Interviewer: The target is a type II toxin-antitoxin system RelE/ParE family toxin from Sphingomonas: MKDIRWAKLATDDVEAIERWYRGVDQELAAKMLDRIVSSTRLLSDHALAGPIELYGTRRKRRVAGTPYNLFYRVTGDHVRVLRVLHHAQDQSRR

The starting antibody Fv, with each chain numbered sequentially, is: VH: EVQLLESGGGLEQPGGSLRLSCVVSGFTFKRYFMNWVRQAPGKGLEWVAIILVLLGLTYHADSVKGRFTISRDDSKNTLFLQMNNLRAEDTAVYYCTTANRESRIRGMVFWGQGTLVTVSS VL: DIVMTQSPLSLPVSPGEPASISCRSTQSLLDDDGLALDWYLQKPGQSPQLLIYLASKLASGVPDRFSGSGSGTYFTLKISRVEAEDFGVYYCVQNVEIEETFGQGTKLEIK

Predicted starting complex, target first:
């Protein structure tokens, strides 16, 4: 089981997601955060299952039940969550 | 004006405990992650712990993991560091710090004045 | 962990002379915002203050005799003409991750 670490940008991404949903429905915002954090626990056990993206520098995995992907890197005994991006942002920002 | 004010430092024996506090004013505390950073006398800066806004997740340096616990009380605008099983190497000035979330600068721009913890026999 | 190594650890300098401090990381500090490397100055008896962020951008109120540059894993802070107020300990800090790490510090001191 690997430790989960967060890039600064990934915490900014999640804060922006929470803020967006809080403006619509506060319970939905809490649910989205819970799904994102719970998805990182799956990475702790299954980090190498996600496909490699962009020159083998990071991996991508869908957050179940949301339109968001986790981008992460596996190093030694930990997994670093690099970004949390909406599927459309992922495609358009490349 | 942003102010961070640490307190709770003092002299303690090895194996003892202390609780540090940092009272914050001048910004919306609950929307900021908060850090503790320490500096042993004559030494450099060492990150100790962070508490995130994201579900209150906490992370601690390996040197203090299992002994120190960072926490916050948003209703009192106060950050805490519970320090248990103190060792001589924990002797340091402890700073609370955070970034300015109103800007794009992610570095620690807000620092308290520090509180001294001395651990000696 | 990302290890930050500064050089030199002590830098004697006369006022009016230039100064250069380097910082090296064990991993690339490049992210989508740029190079996640900050420089701090700690004057005697004071808390650290931010000088440079994103490797090269001056924090508010920092005079333009300070400059920063770098790539991936190697970074430099330069002072074109050292003033009396510039003496103290300089730290580089990576903030690509929430678990930030500091260099050992470089003491800029009067020659």
């Amino acid at each position: 089981m690997k430790d989960i670490r967060w890039a600064k940008l990934a915490t900014d991404d999640v804060e922006a997601i929470e803020r967006w949903y809080r403006g619509v429905d506060q319970e939905l915002a809490a649910k989205m955060l819970d799904r994102i954090v719970s998805s990182t626990r799956l990475l702790s056990d299954h980090a190498l299952a996600g496909p490699i993206e962009l020159y083998g520098t990071r991996r991508k995995r869908r957050v179940a039940g949301t339109p968001y992907n986790l981008f992460y890197r596996v190093t030694g005994d930990h997994v670093r969550v690099l970004r949390v991006l909406h599927h459309a942002q992922d495609q358009s920002r490349r | 004006e942003v102010q961070l004010l640490e307190s709770g430092g003092g002299l303690e024996q090895p194996g003892g405990s202390l609780r540090l506090s940092c009272v914050v004013s001048g910004f919306t505390f609950k929307r900021y992650f908060m850090n503790w950073v320490r500096q042993a006398p004559g030494k450099g800066l060492e990150w100790v712990a962070i508490i995130l806004v994201l579900l209150g997740l906490t992370y601690h340096a390996d040197s203090v993991k299992g002994r120190f616990t960072i926490s916050r009380d948003d209703s009192k605008n106060t950050l805490f560091l519970q320090m248990n099983n103190l060792r001589a190497e924990d002797t340091a000035v402890y700073y609370c710090t955070t970034a300015n979330r109103e800007s794009r600068i992610r570095g620690m721009v807000f620092w308290g004045q520090g509180t001294l913890v001395t651990v000696s026999s | 962990d990302i290890v930050m190594t500064q050089s030199p650890l002590s830098l004697p300098v006369s006022p009016g002379e230039p100064a250069s401090i380097s910082c090296r990381s064990t991993q690339s500090l490049l992210d989508d915002d740029g190079l996640a490397l900050d420089w701090y100055l700690q004057k005697p008896g004071q808390s650290p203050q931010l000088l440079i962020y994103l490797a090269s951008k001056l924090a508010s109120g920092v005079p333009d005799r300070f400059s920063g540059s770098g790539s991936g894993t190697y970074f430099t802070l330069k002072i074109s003409r050292v003033e009396a107020e510039d003496f103290g300990v300089y730290y580089c800090v990576q903030n690509v991750e929430i678990e930030e790490t500091f260099g050992q510090g470089t003491k800029l001191e009067i020659k």

Designer: All structures and binding effects here are computed, not measured.

Interviewer: Is binding diminished with tyrosine in place of heavy-chain Arg106 and leucine in place of light-chain Asp31?

Designer: Yes, it is predicted to weaken. Arg106 rests against target Lys8 and Leu9, whereas the tyrosine finds no steady partner. The leucine only grazes target Leu9, and two hydrogen bonds disappear elsewhere.

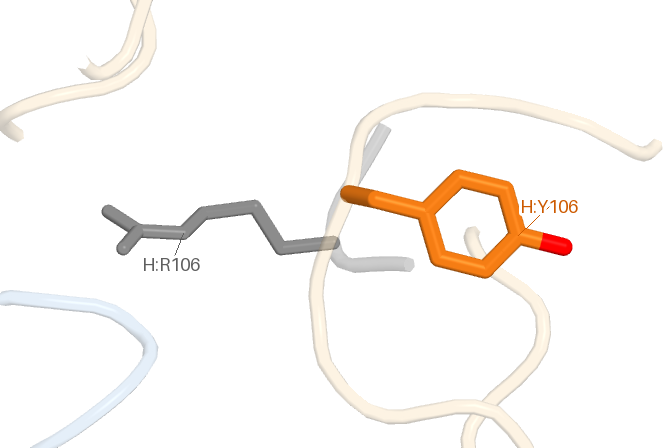
Tyrosine (orange) in place of heavy-chain Arg106 (gray, overlaid), with no target residue (otherwise blue) near enough to draw. Here and below, any dashes link polar atoms that lie close in one sampled model; a bond that most other predictions lack is treated as absent in the text.

Interviewer: With tryptophans in place of light-chain Asp31 and Asp33, and glutamate in place of light-chain Ile98, does the candidate bind less or more avidly?

Designer: Less avidly, by prediction. The tryptophans reach new partners, but the antibody shifts, and position 98 loses its backbone hydrogen bond to target Trp6. A new salt bridge to target Arg80 apparently cannot compensate.

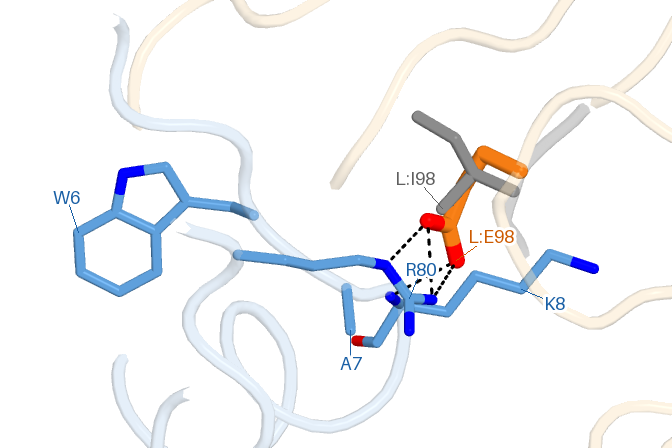
Glutamate in place of light-chain Ile98, with target Trp6, Lys8 and Arg80.

Interviewer: Is it likely to hurt to put phenylalanines in place of heavy-chain Arg101 and light-chain Val96, and tyrosine in place of light-chain Glu99?

Designer: Yes, it likely hurts. The uncharged rings give up salt bridges to target Glu15 and Arg5, and position 96 trades its backbone bond with target Lys8 for one with Arg80.

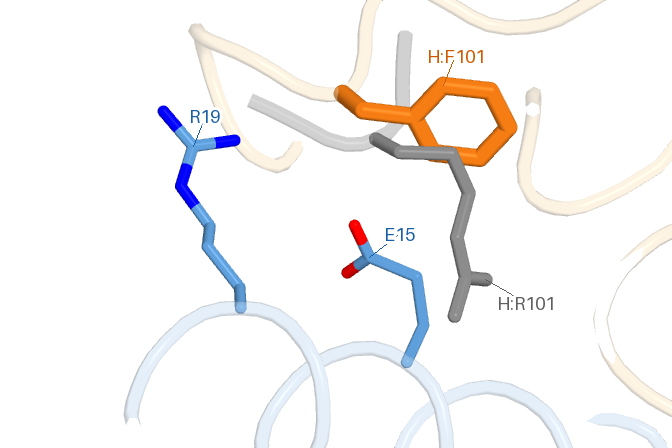
Phenylalanine in place of heavy-chain Arg101, with target Glu15 and Arg19.

Interviewer: Does binding diminish with tyrosine in place of heavy-chain Phe33, leucine in place of light-chain Asp31 and asparagine in place of light-chain Glu99?

Designer: No, predicted binding is enhanced, making this the working design. Tyr33 settles against target Lys8, which phenylalanine only brushes, and Leu31 gives target Leu9 a hydrophobic neighbour. Together they may outweigh Glu99's lost salt bridge to target Arg5.

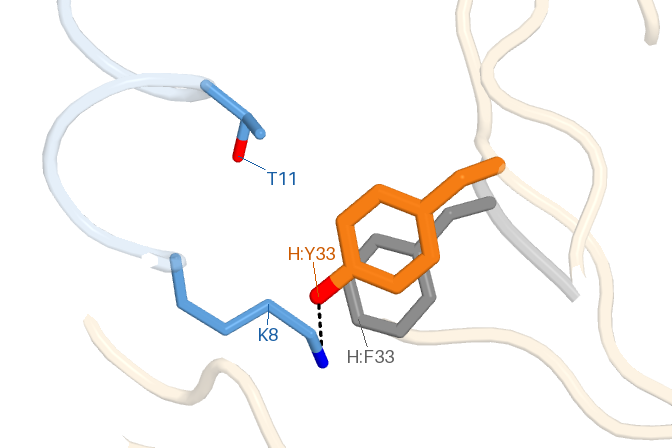
Tyrosine in place of heavy-chain Phe33, with target Lys8 and Thr11.

Interviewer: Is binding less or more avid with aspartate in place of heavy-chain Tyr59 and glutamate in place of light-chain Asp32?

Designer: Less avid, in the model. Glutamate keeps the salt bridges to target Arg58 and Arg83, so suspicion falls on the short aspartate, which loses Tyr59's hydrogen bond to the backbone of target Ile4.

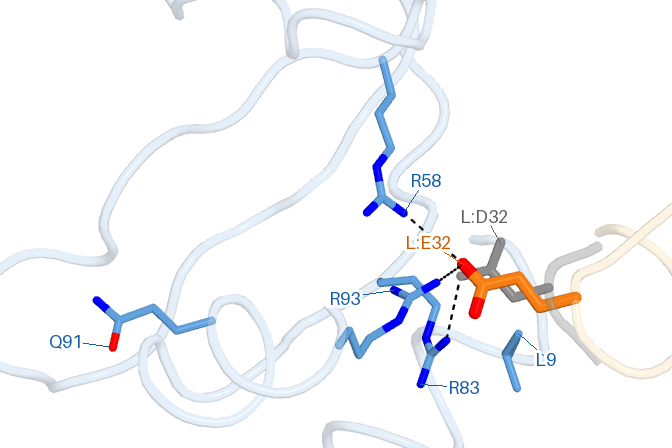
Glutamate in place of light-chain Asp32, with target Arg58 and Arg83.

Interviewer: Would light-chain glutamine in place of Asp32, tryptophan in place of Val96 and tyrosine in place of Glu97 hurt?

Designer: Yes, severely, the predictions suggest, and no reliable binding arrangement emerges. The two acids normally pair with target Arg5, Arg58, Arg80 and Arg83, so neutralizing both is a plausible cause.

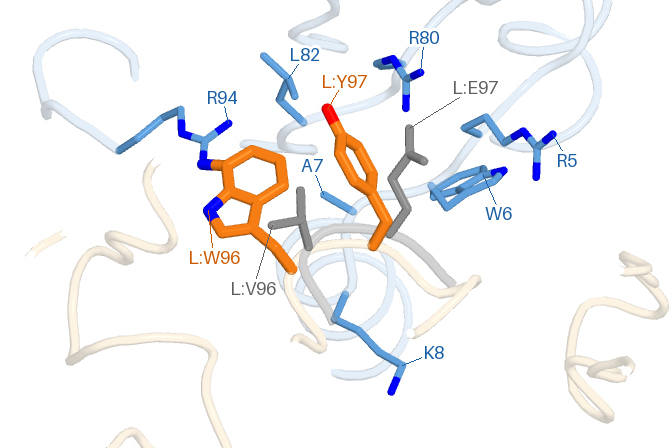
Light-chain tyrosine in place of Glu97 and tryptophan in place of Val96, with target Arg5 and Arg80.

Interviewer: Is binding diminished with asparagines in place of heavy-chain Tyr33 and light-chain Asp32, and histidine in place of heavy-chain Arg106?

Designer: Yes, predicted binding drops sharply, and the antibody's placement is uncertain. The replaced residues touch target Lys8 and form salt bridges to Asp12, Arg58 and Arg83; I cannot separate their contributions.

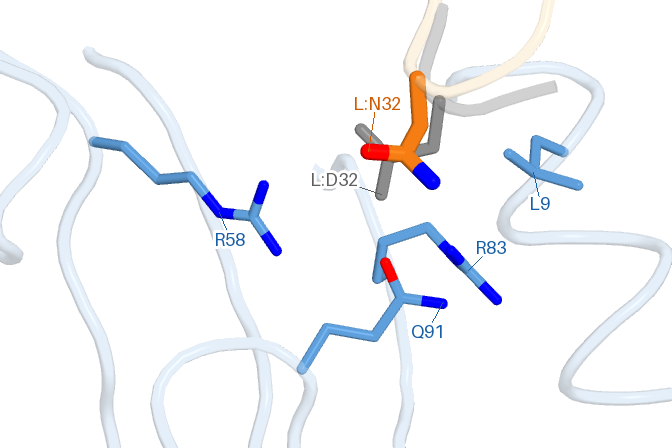
Asparagine in place of light-chain Asp32, overlaid on the earlier pose, with target Arg58 and Arg83.

Interviewer: Does light-chain phenylalanine in place of Ala36, with valine in place of Ile98, bind less or more avidly?

Designer: More avidly, by prediction, so both mutations carry forward. Phenylalanine reaches target Leu9, which alanine does not, perhaps burying more hydrophobic surface. Valine preserves the backbone bond to target Trp6.

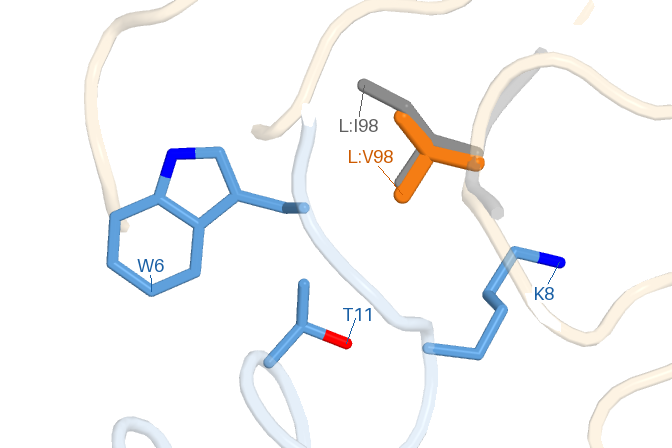
Valine in place of light-chain Ile98, with target Trp6 and Lys8.

Interviewer: Would heavy-chain glutamate in place of Arg31, phenylalanine in place of Tyr59 and lysine in place of Arg106, plus leucine in place of light-chain Phe36, hurt?

Designer: Yes, probably a great deal. Salt bridges to target Glu18 and Asp12 vanish, as does position 36's contact with target Leu9. Lacking a hydroxyl, Phe59 also loses the bond to target Ile4.

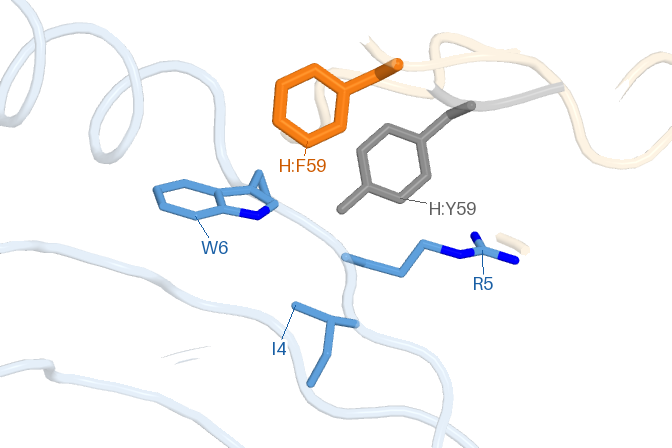
Phenylalanine in place of heavy-chain Tyr59, with target Ile4 and Trp6.

Interviewer: Is binding diminished by heavy-chain tyrosine in place of Leu54 and lysine in place of Leu55?

Designer: Yes, in the model. Leu55 covers hydrophobic target Trp6, Val14 and Val37, while lysine holds nothing steadily. Tyr54 picks up only Val37 of these, probably leaving the patch underfilled.

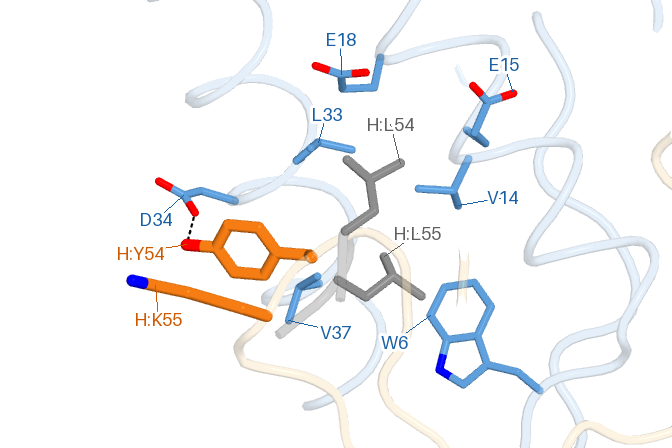
Heavy-chain tyrosine in place of Leu54 and lysine in place of Leu55, with target Trp6, Val14 and Val37.

Interviewer: Is binding less or more avid with tyrosine in place of heavy-chain Arg106 and histidine in place of light-chain Asn95?

Designer: About equally avid, by prediction, so neither is kept. Tyrosine swaps a salt bridge to target Asp12 for a hydrogen bond, and both new residues bond to target Lys8, without evident net gain.

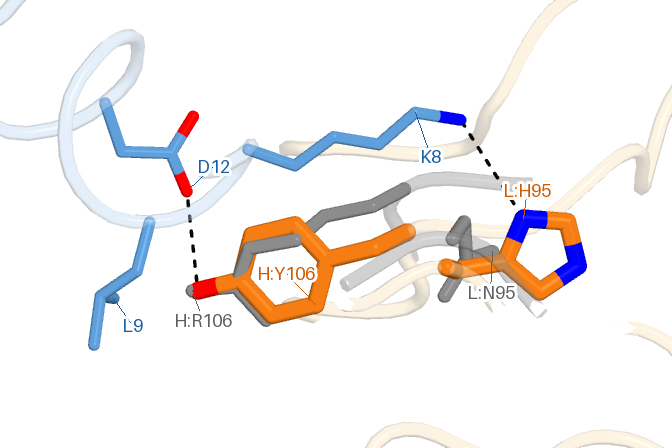
Tyrosine in place of heavy-chain Arg106 and histidine in place of light-chain Asn95, with target Lys8 and Asp12.

Interviewer: Are serine in place of heavy-chain Tyr33 and proline in place of light-chain Asn99 likely to hurt?

Designer: Yes, they likely hurt badly. Serine loses touch with target Lys8. Proline meets target Arg5, but its rigid backbone may disturb neighbouring light-chain Val98, which stops packing against target Trp6.

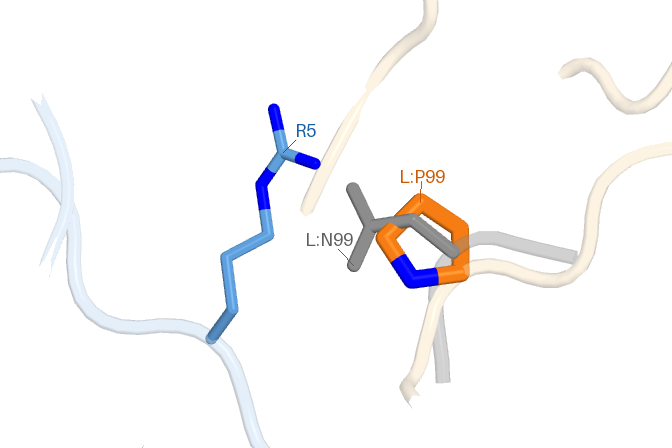
Proline in place of light-chain Asn99, with target Arg5.

Interviewer: Does heavy-chain lysine in place of Arg31, with tyrosine in place of Arg106, diminish binding?

Designer: No, predicted binding is essentially undiminished, and the working design stands. Lysine loses the salt bridge to target Glu18 and remains near like-charged Arg22, while tyrosine again hydrogen-bonds to target Asp12.

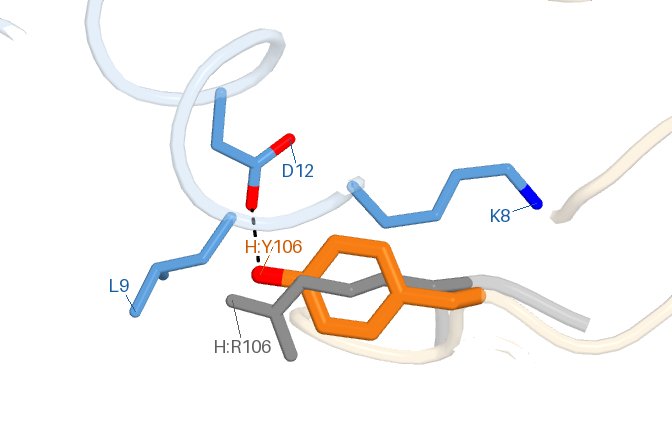
Tyrosine in place of heavy-chain Arg106, with target Lys8 and Asp12.

Interviewer: Is binding less or more avid with heavy-chain phenylalanine in place of Leu54, arginine in place of Leu55 and tyrosine in place of Arg106, plus isoleucine in place of light-chain Val96?

Designer: More avid, by prediction, and all four are kept. Phe54 spreads over target Trp6, Val14, Leu33 and Val37, apparently taking over Leu55's hydrophobic role, while Arg55 pairs with target Asp34. Tyr106 bonds to target Asp12, and Ile96 retains the backbone bond to target Lys8.

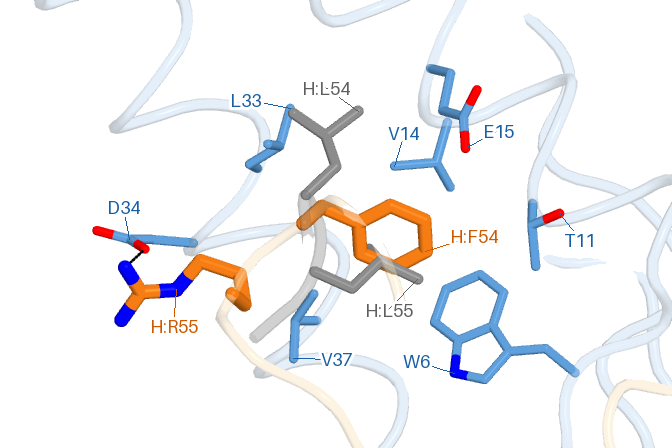
Heavy-chain phenylalanine in place of Leu54 and arginine in place of Leu55, with target Trp6, Val14, Asp34 and Val37.

Interviewer: Would heavy-chain alanine in place of Tyr33, lysine in place of Arg101 and glycine in place of Arg104, plus phenylalanine in place of light-chain Ala59, hurt?

Designer: No, the interaction probably stays the same, and none is adopted. Lysine's salt bridge to target Glu15 may offset lost packing on target Lys8 and Leu9, so Tyr33 seems dispensable here. Light-chain Phe59 makes no lasting contact.

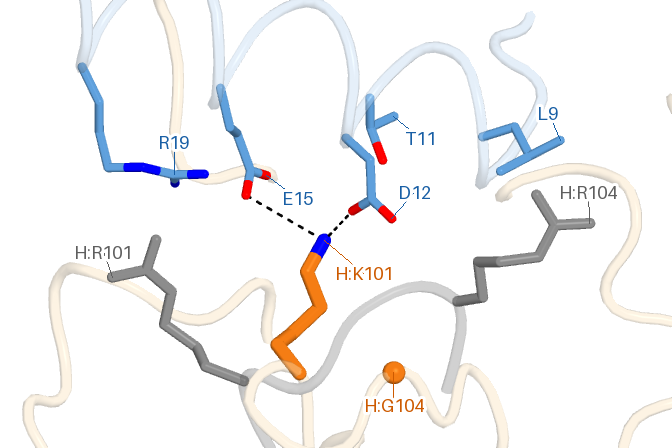
Heavy-chain lysine in place of Arg101 and glycine in place of Arg104, with target Leu9 and Glu15.

Interviewer: Is binding diminished with tyrosine in place of heavy-chain Arg55, and light-chain isoleucine in place of Leu31, valine in place of Glu97 and arginine in place of Asn99?

Designer: Yes, predicted binding falls steeply. Isoleucine preserves its contacts, but salt bridges to target Asp34, Arg5 and Arg80 disappear. Arg99 also puts positive charge beside target Arg5, presumably repelling it.

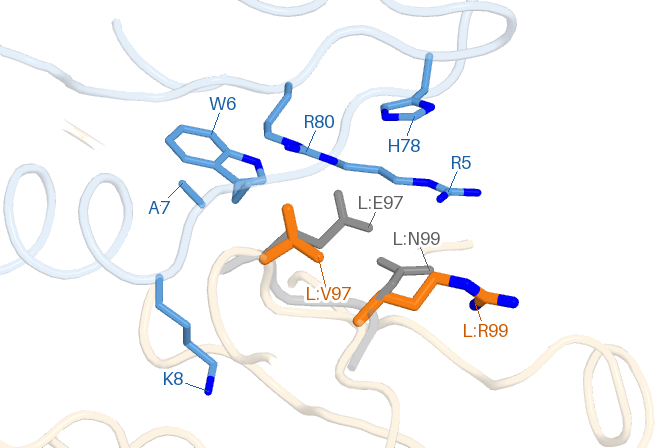
Light-chain valine in place of Glu97 and arginine in place of Asn99, with target Arg5 and Arg80.

Interviewer: Does light-chain valine in place of Leu29, with glycine in place of Asp33, bind less or more avidly?

Designer: About equally, in the model, so neither is retained. Neither position steadily touches the target before or after.

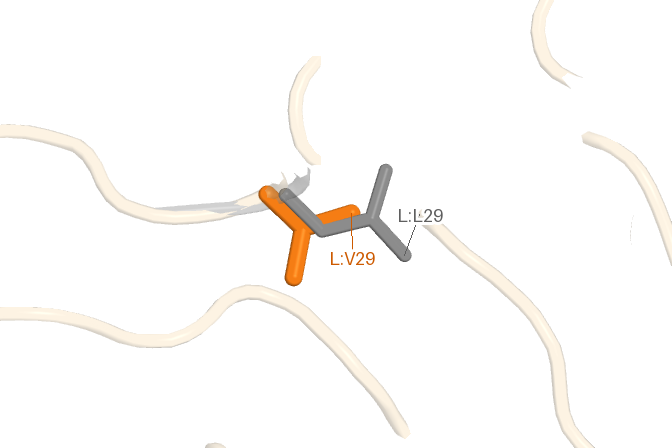
Valine in place of light-chain Leu29, with no target residue near enough to draw.

Interviewer: Are heavy-chain aspartate in place of Arg31 and arginine in place of Tyr32 likely to hurt?

Designer: No, binding probably stays level, and the working design stands. A like-charge encounter with target Arg22 goes, but another appears between heavy-chain Arg55 and target Arg41. Neither new residue engages the target.

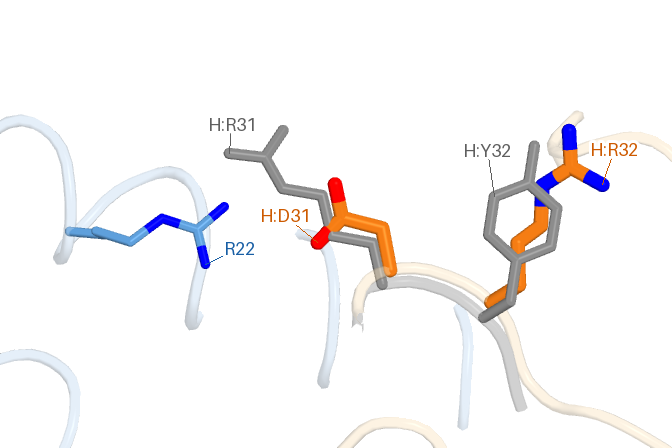
Heavy-chain aspartate in place of Arg31 and arginine in place of Tyr32, with target Arg22.

Interviewer: Which design comes out best?

Designer: The one with heavy-chain Tyr33, Phe54, Arg55 and Tyr106 and light-chain Leu31, Phe36, Ile96, Val98 and Asn99. It is predicted to bind far better than the start, with a confidently modelled interface: VH: EVQLLESGGGLEQPGGSLRLSCVVSGFTFKRYYMNWVRQAPGKGLEWVAIILVFRGLTYHADSVKGRFTISRDDSKNTLFLQMNNLRAEDTAVYYCTTANRESRIYGMVFWGQGTLVTVSS VL: DIVMTQSPLSLPVSPGEPASISCRSTQSLLLDDGLFLDWYLQKPGQSPQLLIYLASKLASGVPDRFSGSGSGTYFTLKISRVEAEDFGVYYCVQNIEVNETFGQGTKLEIK

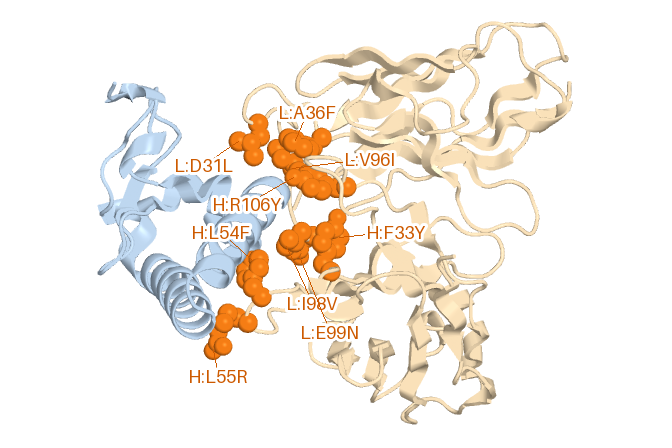
The final complex, with target pale blue, binder pale orange and changed side chains as orange spheres.

Interviewer: What does this target want from a binder?

Designer: The predictions favor acids at light-chain 32 and 97, facing the target's arginines, and branched hydrophobic residues at light-chain 96 and 98, whose backbones pair with target Lys8 and Trp6. They favor hydrophobic cover for target Leu9, as from light-chain Leu31. On the heavy chain, they favor Phe54 on the patch around target Trp6, Arg55 beside target Asp34, Tyr59 bonding to target Ile4, and a hydrogen-bond donor at 106 for target Asp12.

Since mutations always come in groups, individual credit is inferred. Still, the predictions argue against neutralizing those acids, uncovering the hydrophobic patch, or placing proline or positive charge at light-chain 99.